# Tuning an antibody against an archaeal thioredoxin-like protein

The target is a thioredoxin-like fold domain-containing protein from a Thermoprotei archaeon.

Target sequence: MHVLEIILPYDVDPELEEKYRRLKYMVKAEVKVVTVNYSTFKEYLEYIKEMYGGRRLVEYIYVDAEDLPVFILDGQVIVEGNYPEVYELLELLRYYGIRTRRKRQYVF

Starting antibody Fv, with heavy (HC) and light (LC) chains each numbered sequentially: VH: QVQLVQSGAEVRKPGASTKVSCKASGYTFTFYYMHWVRQAPGQGLEWMGIINPRDGSTTYAQKLQGRVTMTRDTSTSTVYMELSSLRSEDTAVYYCARSNRFVKSPSRYLDYWGQGTLVTVSS VL: QSVLTQPSSVSGTPGQRVTISCSGSSSKIGGLRINWYQQLPGTAPKLLIYGNYKRPSGVPDRFSGSKSGTSASLAISGLQSEDEADYYCAAWDDSLNAFVFGGGTKLTVL

The predicted pose of the binder on its target:
């Protein structure tokens, strides 16, 4: 099962954060959205690297705190320092083989 | 596999124009900016400009402003660079190279390059 | 005039470690994310390093990048004859709204 991790700075626009959190209803992947401050950022990166970097096919993850937000699909950084529109992010995820969910299933 | 395949070598006279194509394959064309970079014989790399293939917007190097035009055709995944009012100093190998649109601008890098197109300007 | 300054040439012998420097002229290099490109004779440039120190897939770990507040460096360890090439540092400079390239460094393997 694919895992998309979205690491946001703690001061992100709450409305934008919510749009990314709702991606779990739009794609067939586990979606984890985490907000971090820069003081805990390195600890979270070590957790990600331990999870992906030691035992799995994972490209080397280079993430600097100044480059937030980052979007990480299965240990690979696919967005760095940008806030993509949801439709662009869906296109990007589809390119990486992530299927979308039918929207009608959760409307109403 | 990512490929950037450029059109063949050209010979032009001073005052003419040249139009070089760069056909992309192996990736989603609109996810990457396309840059043009040239290299005169025995010289270094000189950046010419950038085009966003999603909307066609462009930025050109100041010294080339007014002589360079970059366009794209999304149906063929092809970018074009046209340089007008050619001078002998424009003799160079012209490269296309892509950069990821999902990387913030200070962190841009040119991860794949075309094979280069020699444009010779001689009388 | 180049924003990024490199030595015109460096040399080394097989197995040695060599470094190529890149320093800013008009803007602080500290705000730039430095790329390094290798250009073998008669070929297109190839990306070696991006983001000051990051290696793309397929580039051997004997190529490494670093940056201090005043300059950036490309290091090549275990030097091989195939490393004889021109090397360019480069970056996107937001203040210029342009990519800038260093003048290039010719590496000779003796």
């Amino acid at each position: 099962m694919h895992v998309l991790e979205i690491i946001l700075p703690y001061d992100v626009d709450p409305e934008l954060e919510e749009k990314y959190r709702r991606l779990k209803y739009m794609v067939k992947a586990e979606v984890k959205v985490v907000t971090v401050n820069y003081s805990t950022f390195k600890e979270y990166l070590e957790y990600i690297k331990e999870m992906y970097g030691g035992r799995r096919l994972v490209e080397y993850i280079y993430v600097d705190a100044e480059d937030l937000p980052v979007f990480i699909l299965d240990g690979q950084v696919i967005v760095e320092g940008n806030y993509p529109e949801v439709y662009e992010l869906l296109e990007l995820l589809r390119y990486y083989g992530i299927r979308t969910r039918r929207k009608r299933q959760y409307v109403f | 596999q990512v490929q950037l395949v450029q059109s063949g070598a050209e010979v032009r006279k001073p005052g003419a124009s040249t139009k070089v194509s760069c056909k992309a394959s192996g990736y989603t064309f609109t996810f990457y900016y396309m840059h043009w970079v040239r290299q005169a014989p025995g010289q270094g790399l000189e950046w010419m400009g950038i085009i966003n293939p999603r909307d066609g917007s462009t930025t050109y190097a100041q010294k080339l402003q007014g002589r360079v035009t970059m366009t794209r055709d999304t149906s063929t995944s092809t970018v074009y660079m046209e340089l007008s009012s050619l001078r002998s100093e424009d003799t160079a190998v012209y490269y296309c190279a892509r950069s990821n649109r999902f990387v913030k601008s200070p962190s841009r890098y040119l991860d794949y390059w075309g094979q280069g197109t020699l444009v010779t300007v001689s009388s | 005039q180049s924003v990024l300054t490199q030595p015109s040439s460096v040399s080394g012998t097989p197995g040695q470690r060599v470094t190529i420097s890149c320093s800013g002229s008009s803007s602080k290099i500290g705000g730039l994310r430095i790329n390094w490109y290798q250009q073998l004779p008669g070929t297109a440039p190839k990306l070696l390093i991006y983001g000051n120190y990051k290696r793309p897939s397929g580039v051997p770990d004997r190529f490494s990048g670093s940056k201090s507040g005043t300059s950036a460096s490309l290091a090549i360890s275990g030097l091989q004859s195939e490393d004889e090439a021109d090397y360019y540092c480069a970056a996107w400079d937001d203040s210029l709204n342009a990519f800038v390239f260093g003048g290039g460094t010719k590496l000779t393997v003796l």

All structures and binding changes here are computed rather than measured, reflecting how a structure prediction model rates each mutant's interface.

## The heavy-chain loops and their surroundings

What does HC G26S+F102M do to the starting design, our first template? Predicted binding drops sharply. HC Gly26 only grazes target Tyr95, whereas HC Phe102 rests against target Val79, Pro84 and Leu92. Flexible methionine may fill that hydrophobic patch less well than a ring, but the mutant cannot be placed reliably, and neither mutation is tested alone.

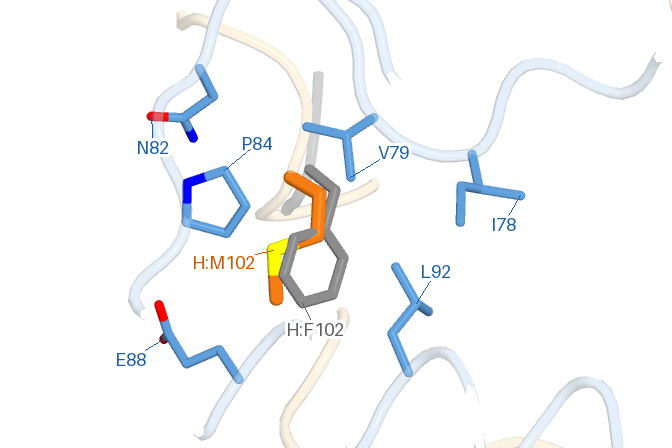
HC F102M, with the old side chain gray, the new one orange, and target residues including Val79, Pro84 and Leu92 blue. Here and below, any dashes link polar atoms that lie close in one sampled model; some don't hold up in repeat predictions, and the text doesn't count them.

How does HC P53S + LC N97D compare? It ranks about level, and the template stays. Neither position holds a steady contact with the target, before or after.

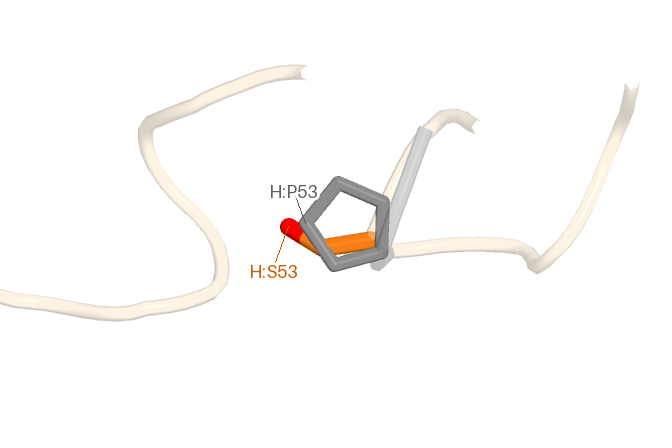
HC P53S, with no target residue near enough to draw.

## The target's acidic loop

What happens with LC Y53E+R55P? Computed binding goes far down, and no dependable pose emerges. In the template, LC Tyr53 leans on target Tyr62 and hydrogen-bonds to target Asp64, while LC Arg55 only brushes that Tyr62. Glutamate could repel the aspartate, and proline could distort the antibody loop.

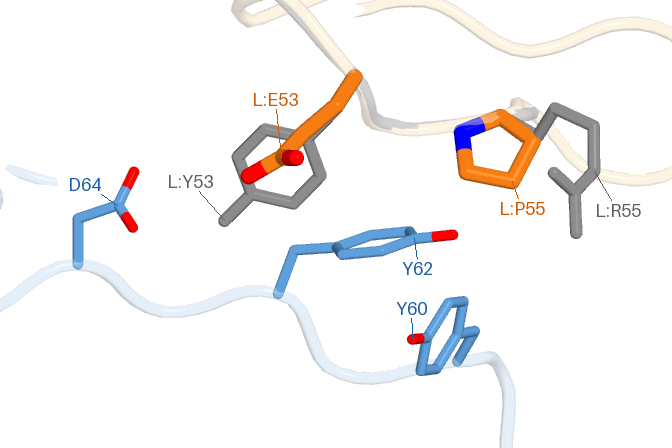
LC Y53E+R55P laid onto the template's pose, near target Tyr60, Tyr62 and Asp64.

Can arginine stand in for lysine in HC K104R + LC K54R? The mutant ranks far lower, with no reliable placement. In the template, HC Lys104 forms a salt bridge with target Asp67, and LC Lys54 forms one with target Glu80. Both charges are preserved, so arginine's bulk or hydrogen-bond geometry may be the difficulty at either site.

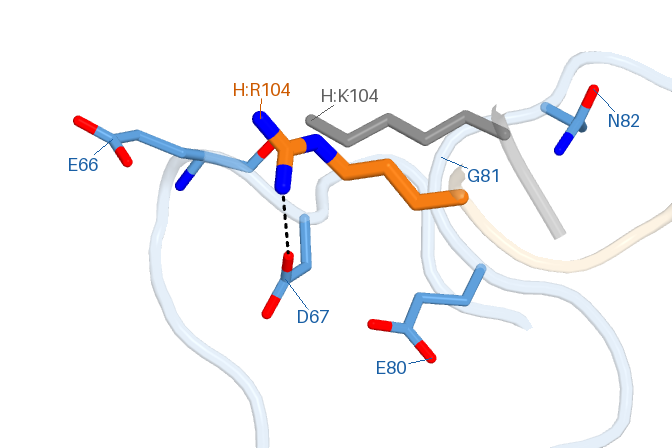
HC K104R near target Glu66, Asp67 and Glu80.

## The target's helix and neighbouring strand

Where does HC T28H + LC G30A land? It comes out far ahead in the prediction and becomes the template. HC Thr28 hardly reaches Tyr95 on the target's helix, but histidine settles against it, plausibly because a ring offers more packing surface. LC residue 30 makes no lasting contact in either form, though an indirect contribution remains possible.

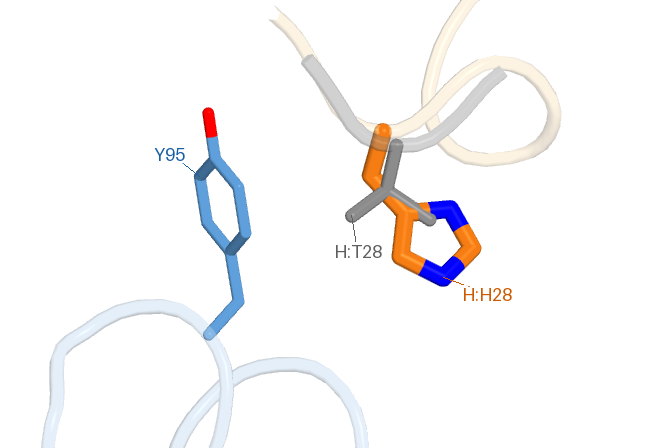
HC T28H beside target Tyr95.

What follows from adding HC F102W+P106L? Predicted binding is improved, and both mutations join the template. HC Trp102 keeps phenylalanine's contacts with target Val79, Glu88 and Leu92 and its backbone pairing with target Glu80. It also reaches target Pro84 and Asn82, making a backbone hydrogen bond to the latter. The larger ring probably covers this patch more fully, though HC Leu106, as detached from the target as the proline was, might reshape the loop.

The pose shifts too. HC Val103 now meets target Val77 and Ile78, and HC Ser105 bonds to target Glu80, while HC Arg101 gives up its salt bridge to target Glu88.

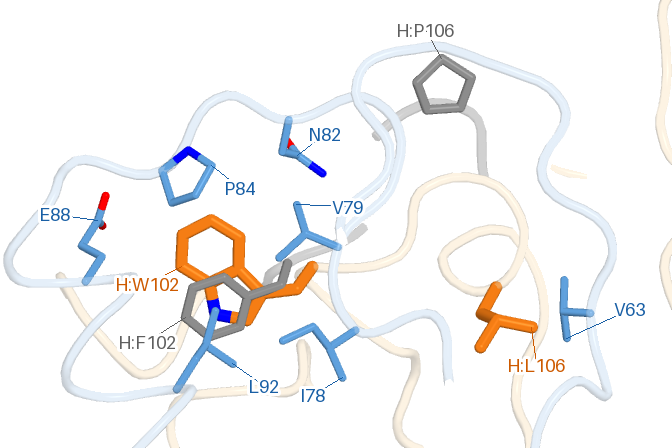
HC F102W+P106L with target residues including Val79, Asn82, Pro84 and Leu92.

What if HC H28T+W102F restores two original residues? The mutant falls far behind in the prediction. Contact with target Tyr95 fades at HC 28, and HC 102 loses target Asn82, although the HC Arg101 salt bridge returns. Since LC Ala30 and HC Leu106 remain, the histidine and tryptophan appear to matter, with their separate shares unresolved.

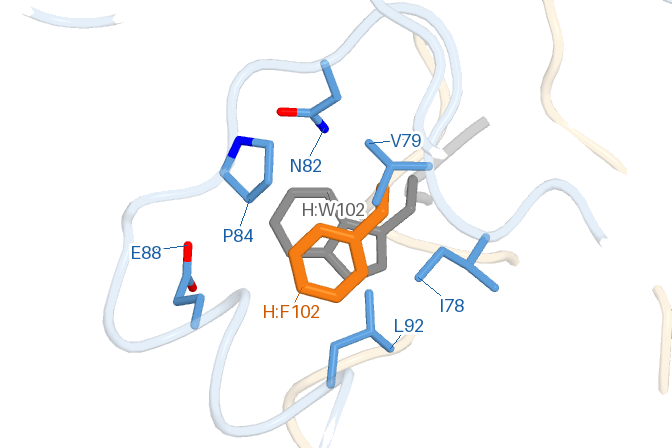
HC W102F among target Val79, Asn82, Pro84 and Leu92.

How does HC F31L + LC S57L fare? Computed binding is greatly reduced. HC Phe31 lies across target Glu91, Leu92 and Tyr95; leucine misses Glu91, and HC Lys104 also loses its salt bridge to target Asp67. LC residue 57 stays out of steady contact, so removal of the broad aromatic face is the likelier cause.

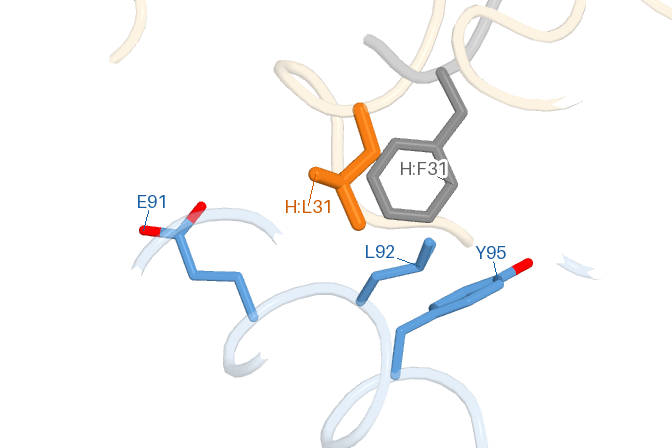
HC F31L against target Glu91, Leu92 and Tyr95.

## HC CDR3 along the strand

What comes of HC W102L+K104R? It ranks far below the template. HC Leu102 retains the backbone pairing but packs only against target Val79, while HC Arg104 preserves the salt bridge to target Asp67. The pose moves, and HC Val103 leaves target Val77 and Ile78. Lost ring coverage is a plausible explanation, though arginine may contribute.

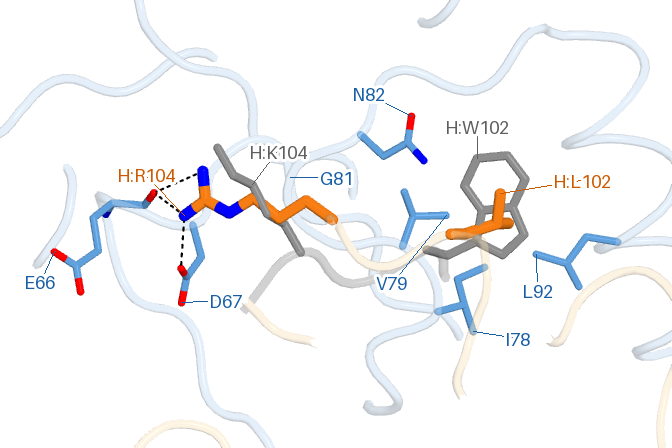
HC W102L+K104R with target residues including Asp67, Val79, Asn82 and Leu92.

Does HC V103T + LC R33K change the prediction? Yes, modelled binding goes steeply down. HC Val103 sits against target Val77, Ile78 and Val79, whereas threonine, in a shifted pose, merely skims target Glu80. Threonine has nearly valine's shape, but its hydroxyl probably suits this greasy strand poorly. LC Lys33 keeps arginine's salt bridge to target Glu66 and adds one to Asp67, without rescuing the mutant.

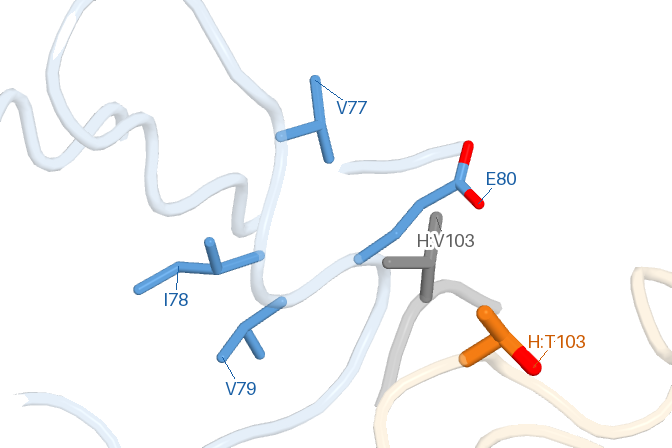
HC V103T beside target Val77, Ile78, Val79 and Glu80.

And HC Y27F+S105I? Predicted binding is essentially unchanged, so the template stands. Either ring at HC 27 only grazes target Tyr95. HC Ile105 loses serine's side-chain hydrogen bond to target Glu80 but keeps the backbone one and packs against target Glu66 and Glu80, perhaps an even trade.

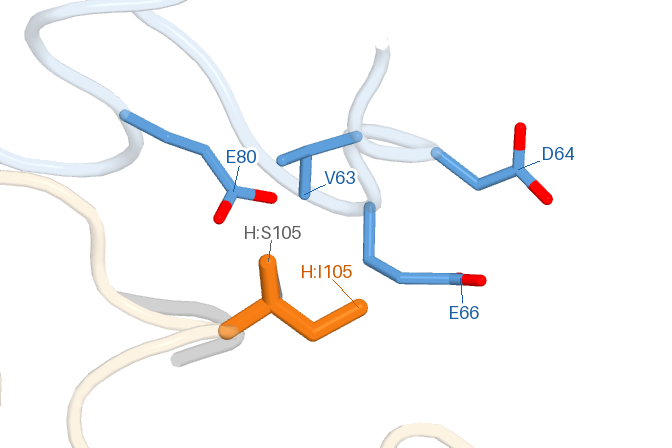
HC S105I near target Val63, Asp64, Glu66 and Glu80.

## Across the helix and strand

What is the effect of HC F31P+L106S? The mutant ranks much lower. HC Pro31 retains target Leu92 and Tyr95 but misses Glu91, and HC 106 has no steady contact either way. As the pose shifts, HC Arg54 loses its salt bridge to target Glu88 and HC Val103 loses part of the strand. Proline may both shrink the packing surface and bend its loop.

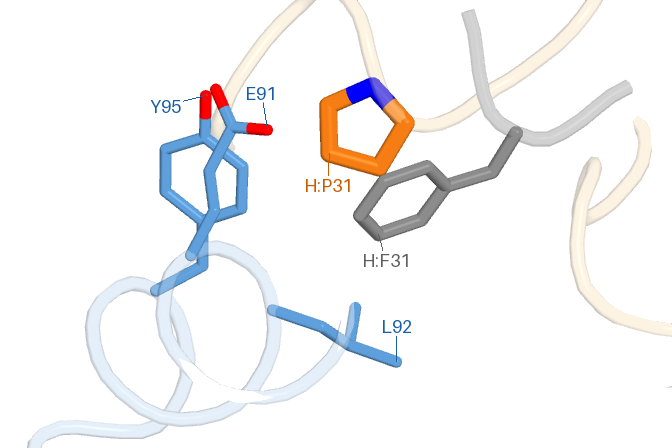
HC F31P beside target Glu91, Leu92 and Tyr95.

Where does HC V103I + LC S57R rank? It roughly ties with the template and is not carried forward. HC Ile103 covers target Val77, Ile78 and Val79 as valine does, suggesting that either branched hydrophobe fits. LC Arg57 gains a salt bridge to target Glu59, and HC Arg101 regains its own to target Glu88; the contacts do not explain why these bring no advantage.

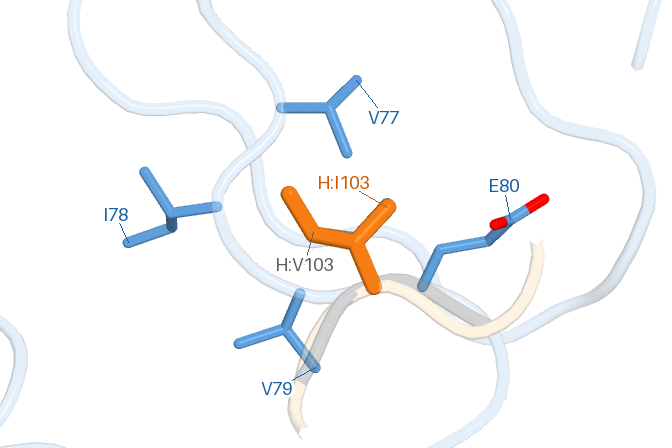
HC V103I along target Val77, Ile78 and Val79.

How does the prediction respond to HC R54I+S105G? Computed binding falls a long way. HC Arg54 hydrogen-bonds to target Tyr87 and pairs with the charge of target Glu88, while HC Ser105 bonds to target Glu80. Neither replacement keeps a steady contact, and the pose shifts. Isoleucine cannot supply those polar interactions, and glycine may loosen the loop, so either could be responsible.

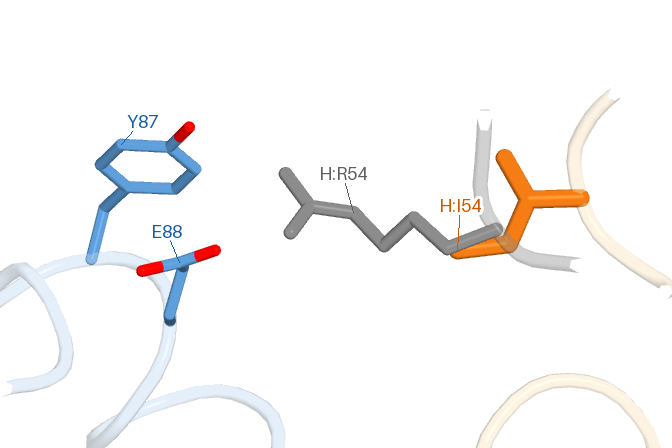
HC R54I near target Tyr87 and Glu88.

What about HC Y27L+F31P? It comes out behind in the prediction. HC Leu27 makes fuller contact with target Tyr95 than tyrosine did, but in the altered pose HC His28 loses that residue and HC Pro31 touches only target Leu92. New packing nearby apparently cannot replace what the histidine and phenylalanine rings provide.

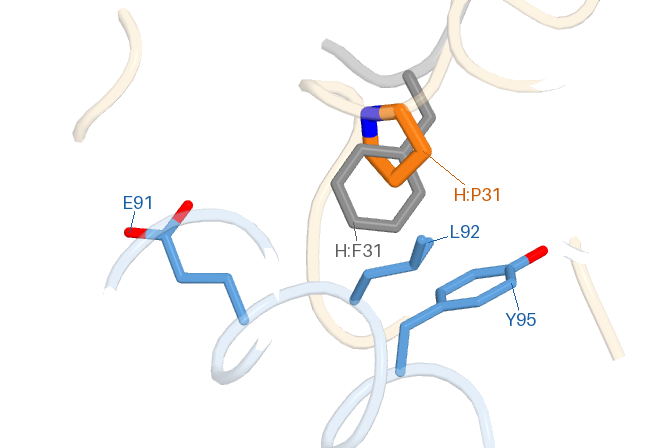
HC F31P facing target Glu91, Leu92 and Tyr95.

What does HC W102I + LC K54Y bring? Predicted binding is sharply reduced, and the mutant's position on the target is uncertain. LC Lys54 only brushes target Val63 and Asp64 in this template, whereas HC Trp102 spans strand, loop and helix. Losing that ring is the likelier cause, in line with the methionine and leucine mutants, though each carries a second mutation.

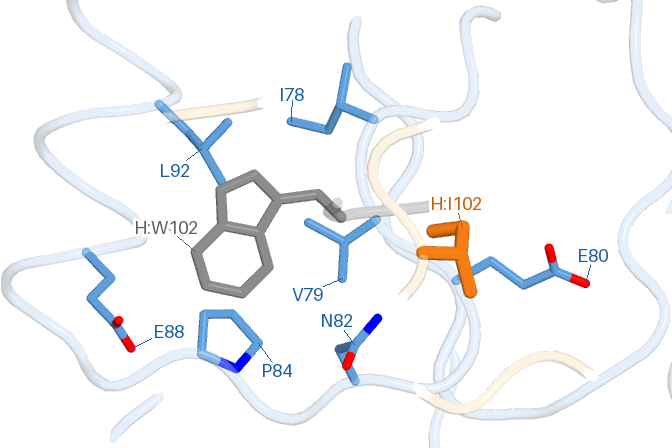
HC W102I laid onto the template's pose, near target Val79, Asn82, Pro84 and Leu92.

## The whole interface

The best design carries HC T28H+F102W+P106L + LC G30A. It ranks far higher than the start, and its interface is predicted with confidence.

Its sequence: VH: QVQLVQSGAEVRKPGASTKVSCKASGYHFTFYYMHWVRQAPGQGLEWMGIINPRDGSTTYAQKLQGRVTMTRDTSTSTVYMELSSLRSEDTAVYYCARSNRWVKSLSRYLDYWGQGTLVTVSS VL: QSVLTQPSSVSGTPGQRVTISCSGSSSKIAGLRINWYQQLPGTAPKLLIYGNYKRPSGVPDRFSGSKSGTSASLAISGLQSEDEADYYCAAWDDSLNAFVFGGGTKLTVL

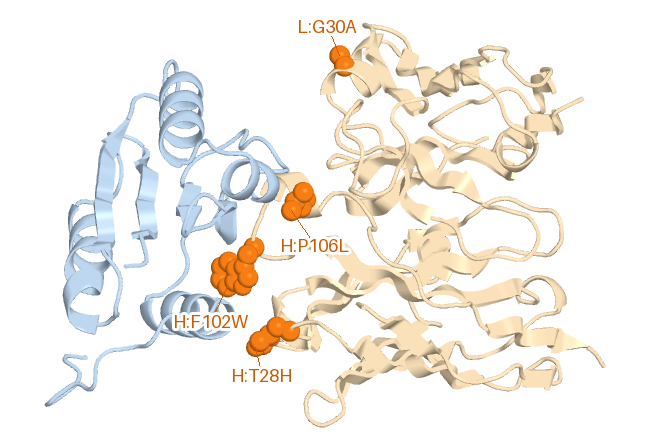
The final complex, with the target pale blue, the antibody pale orange, and side chains that differ from the start as orange spheres.

The predictions favor a binder that lays rings against the target's helix and neighbouring strand: histidine at HC 28 on target Tyr95, phenylalanine at HC 31 across target Glu91, Leu92 and Tyr95, and tryptophan at HC 102 over target Val79, Asn82, Pro84, Glu88 and Leu92. Along the strand, they favor valine or isoleucine at HC 103 and backbone hydrogen bonds from HC 102, 104 and 105 to target Glu80, with serine or isoleucine tolerated at HC 105.

Positive side chains complete the modelled interface: HC Arg54 at target Glu88, HC Lys104 at target Asp67, and LC Arg33 at target Glu66. Extra salt bridges, however, do not reliably raise the ranking. Although every mutation is tested with a partner, the predictions argue against non-aromatic residues at HC 31 or 102, a polar one at HC 103, arginine at HC 104, glycine at HC 105, and removing the charge at HC 54.